# Mutating a nanobody against a Geobacter phosphatase-domain protein

The target is the tyrosine specific protein phosphatases domain-containing protein from Geobacter hydrogenophilus.

Target sequence: MAGKDNFHIVTNGEAYRSAQMNGDELRRAIDSYRIKSIINLRGKEEGKWYTEETKISAENHVKHYDLALSADREPTREEMRSLMEIFRSAPRPVLIHCQAGADRSGLVAALWKVIVNKESKGEAGKQLSIMFGHLPVGPAAAMDRFFEGWQPELTKEAIPNA

Starting nanobody, numbered sequentially along the chain: QVQLVESGGGLVQPGGSLRLSCAASRSLSDFLSVGWYRQAPGKERESVASHDFLGSTKYADSVKGRFTISRDNAKNTVYLQMNSLKPEDTAVYYCTTADLLTGEQSWGQGTQVTVSS

Modelled complex:
Amino acid sequence: MAGKDNFHIVTNGEAYRSAQMNGDELRRAIDSYRIKSIINLRGKEEGKWYTEETKISAENHVKHYDLALSADREPTREEMRSLMEIFRSAPRPVLIHCQAGADRSGLVAALWKVIVNKESKGEAGKQLSIMFGHLPVGPAAAMDRFFEGWQPELTKEAIPNA
Amino acid sequence: QVQLVESGGGLVQPGGSLRLSCAASRSLSDFLSVGWYRQAPGKERESVASHDFLGSTKYADSVKGRFTISRDNAKNTVYLQMNSLKPEDTAVYYCTTADLLTGEQSWGQGTQVTVSS
Repeated sequence: MAGKDNFHIVTNGEAYRSAQMNGDELRRAIDSYRIKSIINLRGKEEGKWYTEETKISAENHVKHYDLALSADREPTREEMRSLMEIFRSAPRPVLIHCQAGADRSGLVAALWKVIVNKESKGEAGKQLSIMFGHLPVGPAAAMDRFFEGWQPELTKEAIPNA
Repeated sequence: QVQLVESGGGLVQPGGSLRLSCAASRSLSDFLSVGWYRQAPGKERESVASHDFLGSTKYADSVKGRFTISRDNAKNTVYLQMNSLKPEDTAVYYCTTADLLTGEQSWGQGTQVTVSS
């Protein structure tokens, strides 16, 4: 209902998140927020939404990245490598989206906040909340399991005993 | 499992230079961060330099302007160039990495750096 495109600021001027938008919604978001790249977590496919999204991206000189993630399992090492390379190279501001904008977009937004913005896991984890339509139950709880177990920073406390 | 092997340590006079190397058993693209820590006798281990996946570097205040971290992805090797060495830099230097998927840190066995006249 309200927010049916589930559009939200991840980091103002730098990163945004949404559900799959139609062509008009996408054009407005690109123009209003000066979007320079799109991270499509649904992956490449032959449907009308994908054709429209890639056409609109090309027309507006928006870099377009496809990284198919599952909402029902933790990301693989290869998926994480691809995501990190996208984080490194994607022109800002970025728009991160999946189907509903809740589960996969929530995980990727949380990772963005930790890796790119250097925010705490506690603050970043709010991206995986009911406020964005994410419920940590059933298969989608994989997003929560991955993020909880993920330890991104070097510390002296992890020093092994020789 | 990641194996990290440091080399390049040794005895050097104050004002001298050394370059430490850390060879990793896996591609550096498997790590969110790589870094160098050091531990002097009787002191706690401390961060010296780090290099994250995005290319951002951090340095301890005591080494800024004198030490430079770098990497060679083709050789899976991390470097620490140490210039203008001081006796206070005497320590065992450890290479460390944080795994991309789990964040788990791996450590090398360390290499001794001794700065003395």

All structures and outcomes here are computed predictions, and none was confirmed by experiment.

## L to N at position 32, F to I at position 53

This pair of mutations improved predicted binding and became the running best. In CDR1, L32 had rested on the target's W150 and P152, and N32 kept P152. In CDR2, I53 met the target's M84 just as F53 had, so an aromatic ring seemed unnecessary there. The backbone of binder D30 also gained a hydrogen bond to target R77, but neither mutation can be credited alone.

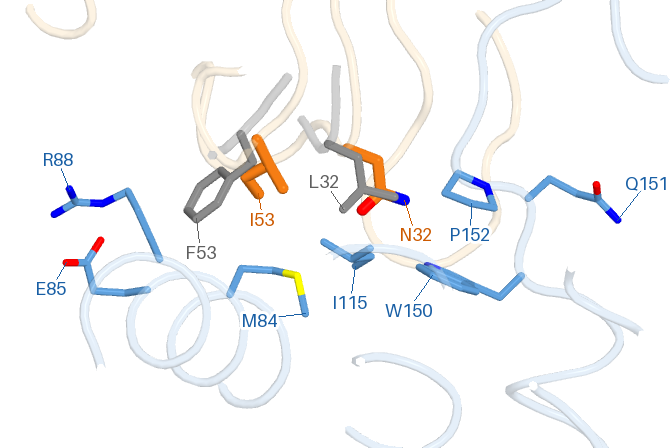
Positions 32 (L to N) and 53 (F to I) near target M84, W150 and P152, with old side chains gray, new ones orange and target residues blue. These views use one predicted model apiece and draw its polar contacts as dashes; the discussion ignores those that don't recur across predictions.

## G to T at position 103

The modelled interaction got stronger, and this CDR3 mutation was carried forward. Glycine had only grazed the target's Q151. Threonine lay against W150, Q151 and P152 and hydrogen-bonded to the backbone of G149 and Q151. Its small, hydroxyl-bearing side chain probably suits a loop with exposed backbone groups.

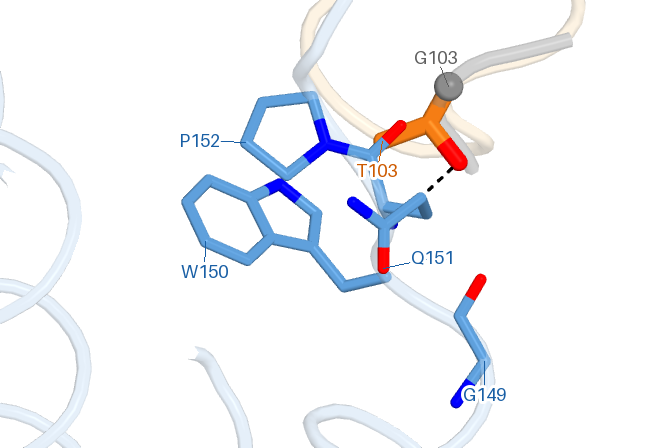
G to T at position 103, beside target G149, W150, Q151 and P152.

## G to Y at position 35, L to Y at position 100

Predicted binding was sharply reduced, and the variant was dropped. Y35 in CDR1 hydrogen-bonded to target E153 and the L154 backbone, which glycine had hardly reached. In CDR3, Y100 kept target M80 but traded R81 for M84 and P152. The nanobody shifted and its S33 lost hold of P152 and L154, suggesting that the added bulk did not fit the original pose.

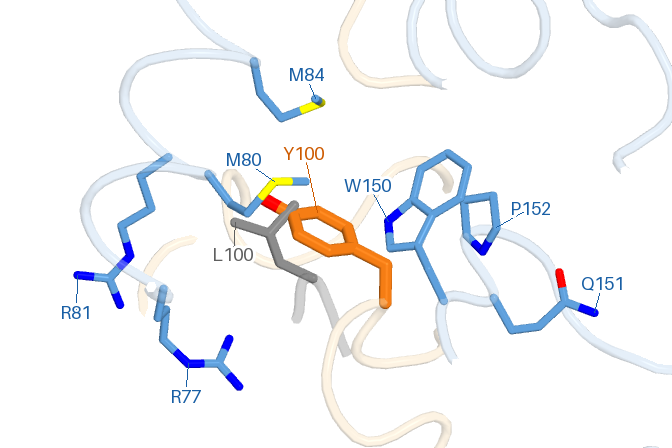
L to Y at position 100, among target M80, R81, M84, W150 and P152.

## T to G at position 103, Q to R at position 105

These CDR3 mutations were expected to reduce affinity and were not kept. Glycine gave up threonine's packing on target W150 through P152. Q105 had hydrogen-bonded to both the side chain and backbone of target T155, whereas R105 formed a salt bridge with E153. The pose moved, and the new charge pair apparently did not repay the losses.

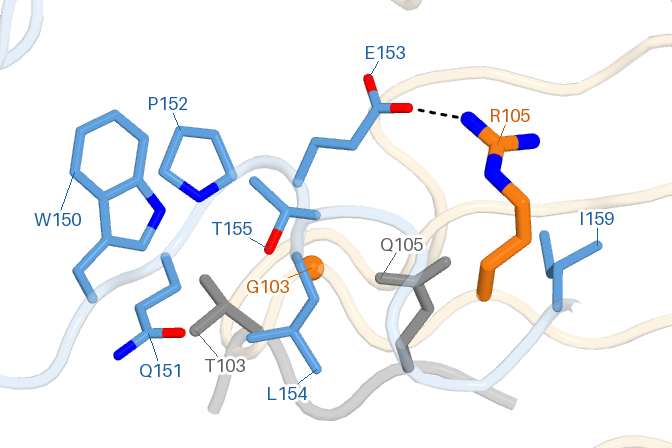
T to G at position 103 and Q to R at position 105, along target W150 through T155.

## N to R at position 32, S to Q at position 33

By the model, this variant was less likely to bind, so the running best stood. Both longer CDR1 side chains found new hydrogen bonds to the target backbone, R32 at Q151 and Q33 at L154. However, binder T103 lost its links to G149 and W150, so the gains may have come at CDR3's expense.

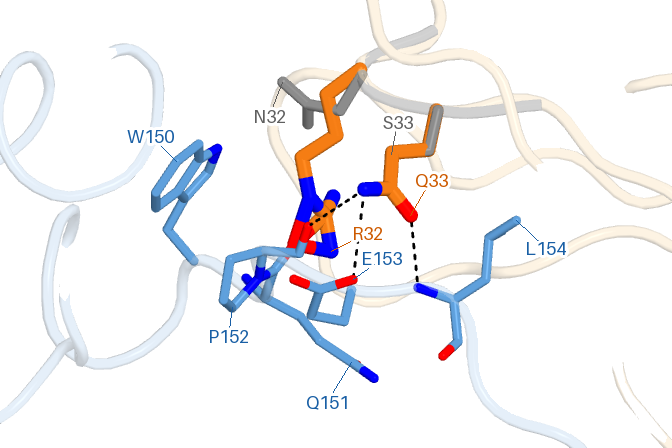
N to R at position 32 and S to Q at position 33, facing target W150 through L154.

## L to V at position 54, L to N at position 100

The modelled interaction weakened, and both leucines stayed. L54 in CDR2 had reached the target's F87, R88, I115 and V116, while the shorter valine reached only F87. N100 lost target R81 and set a polar amide against M80 and M84. Either mutation could have weakened hydrophobic packing.

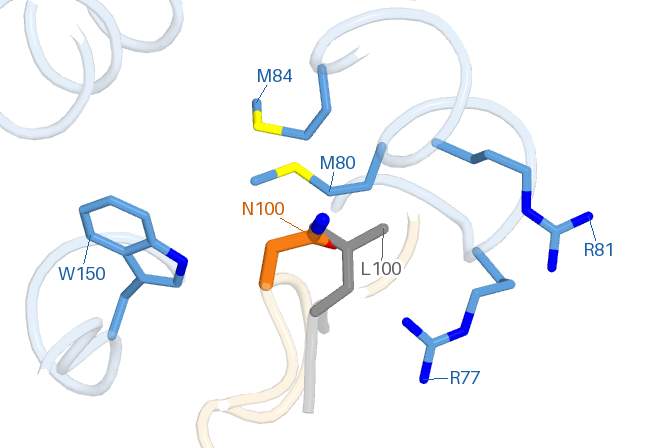
L to N at position 100, near target M80, R81, M84 and W150.

## I to V at position 53, L to F at position 101

Predicted binding fell steeply, and the pair was discarded. V53 still touched target M84, and F101 in CDR3 met T76, R77 and F146 as leucine had. Nearby, binder T103 lost its hydrogen bonds to G149 and Q151. The larger ring may have disturbed CDR3, though the mutated residues' own contacts do not explain the drop.

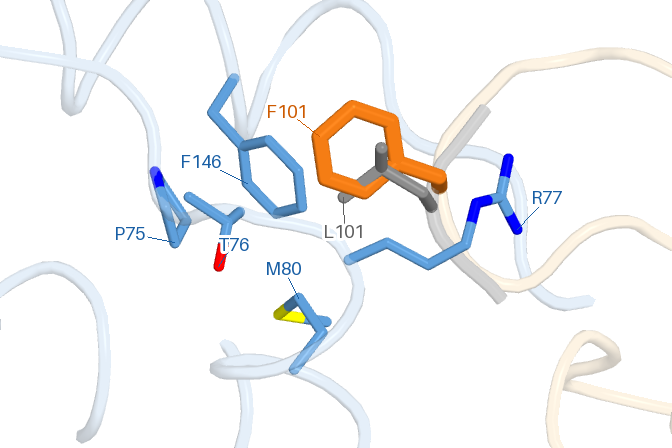
L to F at position 101, beside target T76, R77 and F146.

## I to M at position 53, T to W at position 103

This variant was far less likely to bind, by the model, and was set aside. M53 preserved isoleucine's contacts with target M84 and R88. W103 still lay on Q151 and P152 but lost W150 and threonine's hydrogen bonds. That points toward position 103, where a bulky indole is probably a poor substitute for a compact hydroxyl.

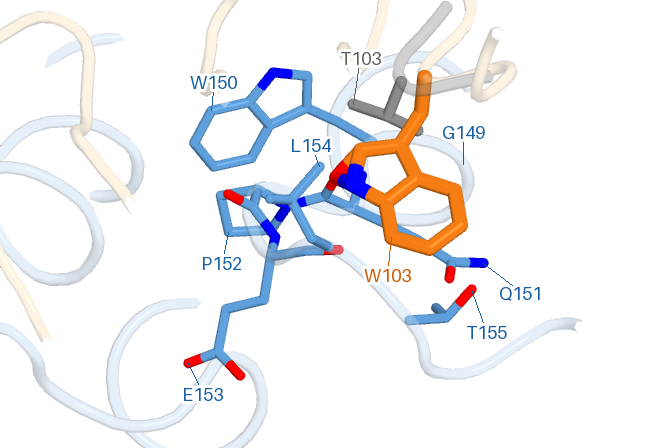
T to W at position 103, against target G149 through T155.

## S to P at position 29, S to D at position 56

Predicted binding was essentially unchanged, and neither mutation was adopted. Proline in CDR1 only brushed the target's R81, as serine had. D56 in CDR2 turned a marginal contact with target K118 into a salt bridge. Binder D52 already paired with that lysine, which may explain why another acid added little.

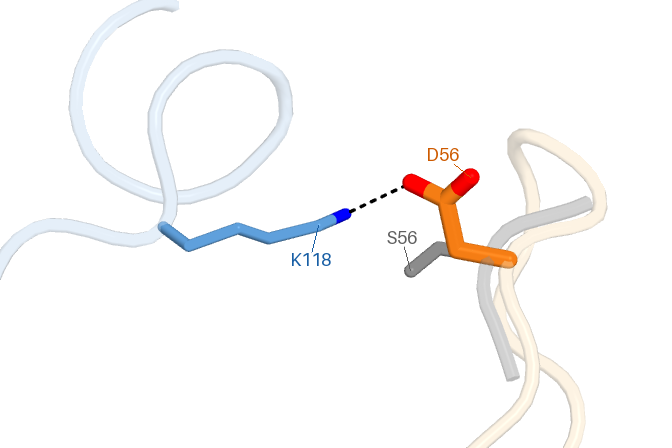
S to D at position 56, next to target K118.

## N to Y at position 32

The modelled interaction held about level, leaving asparagine in place. Tyrosine kept target P152 and reached I115 in place of W150. Binder S33 and T103 lost hydrogen bonds to the target backbone, perhaps cancelling any benefit from the ring.

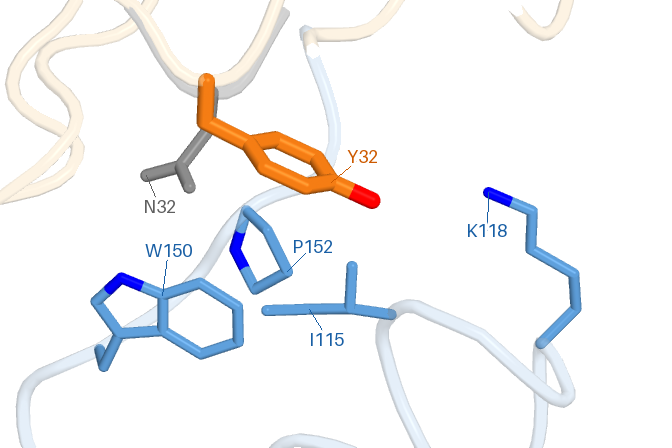
N to Y at position 32, near target I115, W150 and P152.

## L to F at position 54, Q to N at position 105

Together these were expected to reduce affinity greatly, and they went no further. F54 touched the same hydrophobic target patch as leucine. The shorter N105 still hydrogen-bonded to target T155 but lost its backbone, along with L154 and I159. Binder Y37, in the framework, also loosened from that stretch. Lost reach at 105 is a plausible cause, though crowding at 54 cannot be excluded.

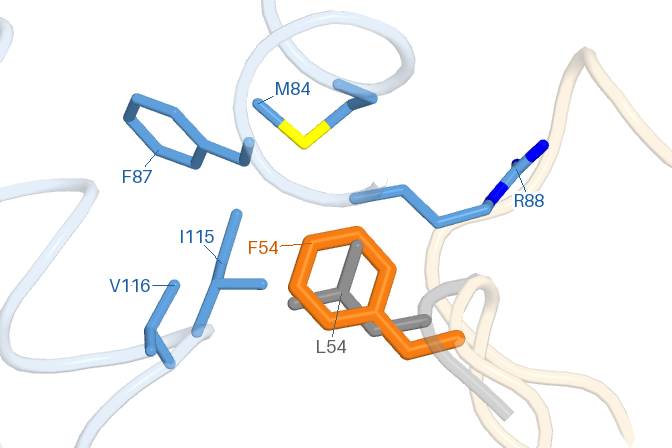
L to F at position 54, by target F87, R88, I115 and V116.

## N to L at position 32, L to F at position 100

The model saw no real difference in binding, and the running best remained. L32 added target I115, while F100 added R77 and M84 to leucine's M80 and R81. Binder S33 meanwhile lost P152 and L154. Since a ring was tolerated at 100 here, size at that position alone probably does not explain the earlier tyrosine result.

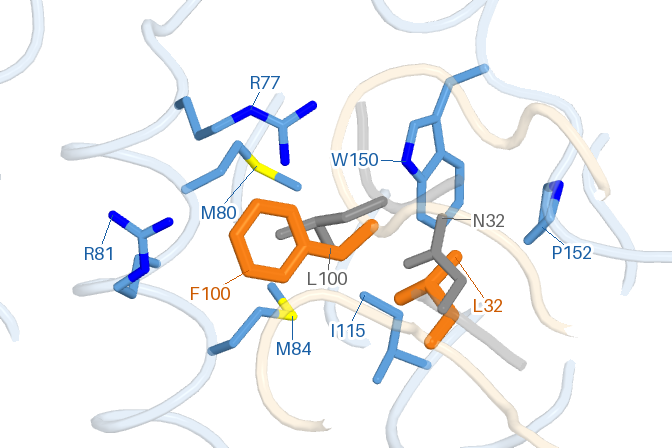
L to F at position 100 and N to L at position 32, with target M80, R81, M84, I115 and P152.

## K to R at position 58, L to V at position 101

Expected affinity stayed about the same, so neither was retained. R58 in CDR2 formed a salt bridge with target E153, which lysine had scarcely touched. V101 kept target R77 and exchanged T76 and F146 for M80. A smaller aliphatic residue seemed acceptable, unless the salt bridge masked a cost.

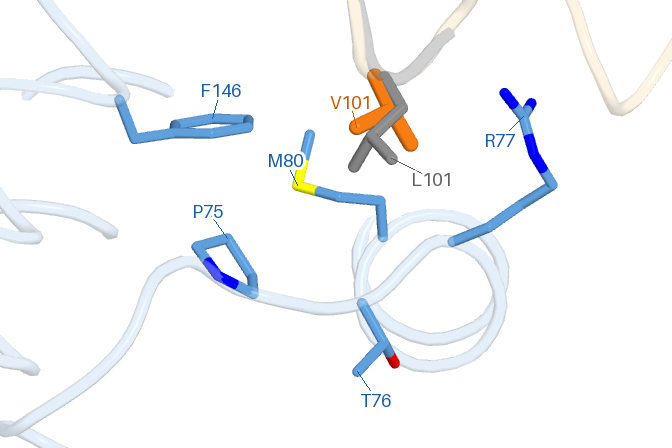
L to V at position 101, near target T76, R77, M80 and F146.

## Q to L at position 105

Predicted binding was reduced, and glutamine stayed. Leucine could not replace the hydrogen bonds to target T155 and made only glancing contact with L154. As a lone mutation, this was the clearest evidence that the position benefits from glutamine's amide.

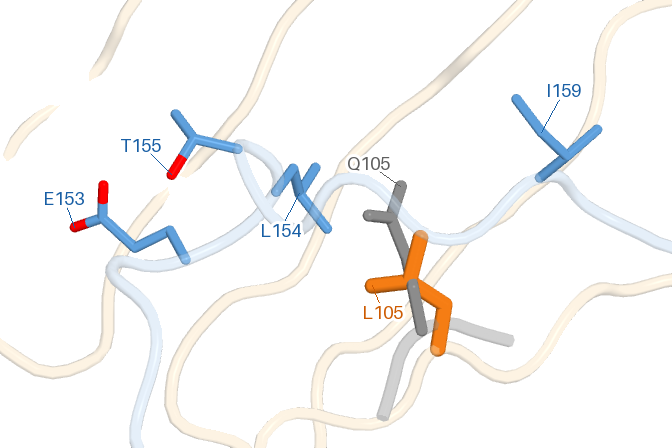
Q to L at position 105, beside target L154, T155 and I159.

## K to E at position 58, L to E at position 101

The modelled interaction became much weaker, and the variant was abandoned. E58 lost lysine's faint contact with target E153. E101 gained a salt bridge to target R77 but left T76 and F146. Binder D99 already paired with R77, and a carboxylate was probably a poor trade for leucine in this partly hydrophobic spot.

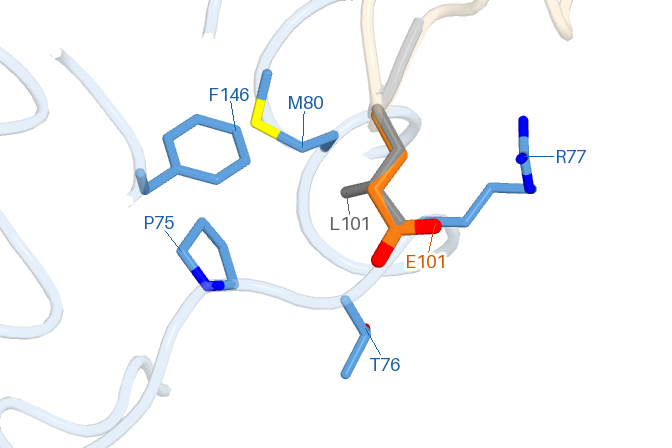
L to E at position 101, facing target T76, R77 and F146.

## N to V at position 32, A to L at position 98

This pair was expected to enhance affinity and became the running best. V32 kept target P152 while giving up W150. In CDR3, A98 had barely reached target P152 and L154, whereas leucine settled against both and against E153. Filling that space may have outweighed hydrogen bonds lost by binder S33, I53 and T103, though the mutations were not tried separately.

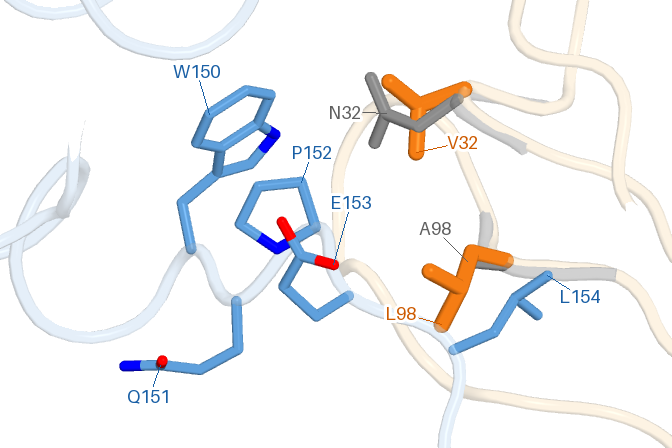
A to L at position 98 and N to V at position 32, along target W150 through L154.

## The overall best design

That variant was the overall best, with a confidently modelled interface and far better predicted binding than the start. It carried L to V at position 32, F to I at 53, A to L at 98 and G to T at 103.

Final sequence: QVQLVESGGGLVQPGGSLRLSCAASRSLSDFVSVGWYRQAPGKERESVASHDILGSTKYADSVKGRFTISRDNAKNTVYLQMNSLKPEDTAVYYCTTLDLLTTEQSWGQGTQVTVSS

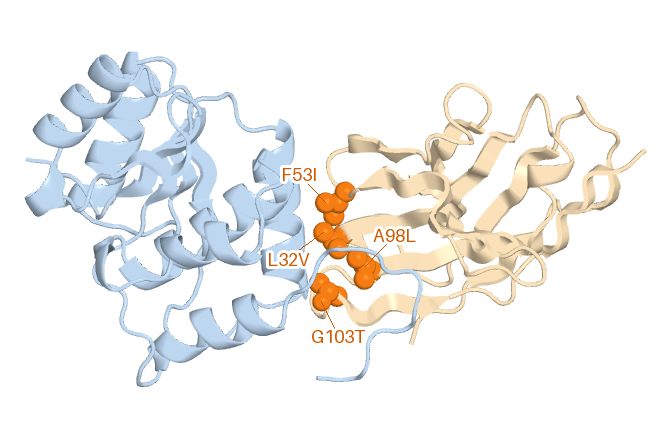
The final complex, with the target pale blue, the binder pale orange and side chains that differ from the start as orange spheres.

## What this target wants from a binder

The predictions favor a close fit along the target's loop from W150 to K156. That means a compact hydrogen-bonding threonine at binder position 103, glutamine at 105 to reach T155, and probably leucine at 98 against P152 and L154. Binder S33 and Y37 support the same stretch, while position 32 accepts varied uncharged residues.

On the target's helices, the predictions favor moderately sized hydrophobic side chains: binder I53 on M84, L54 on F87, I115 and V116, L100 on M80 and M84, and L101 by F146. Binder D30, D99, D52 and E44 complement the target's R77, R81, K118 and K156, although these acids were never varied.

The model gives reason to avoid replacing Q105, and to be wary of large rings at 35, 54, 101 and 103 or polar residues at 100 and 101, though most of that evidence came from paired mutations. No variant that added a salt bridge improved predicted binding.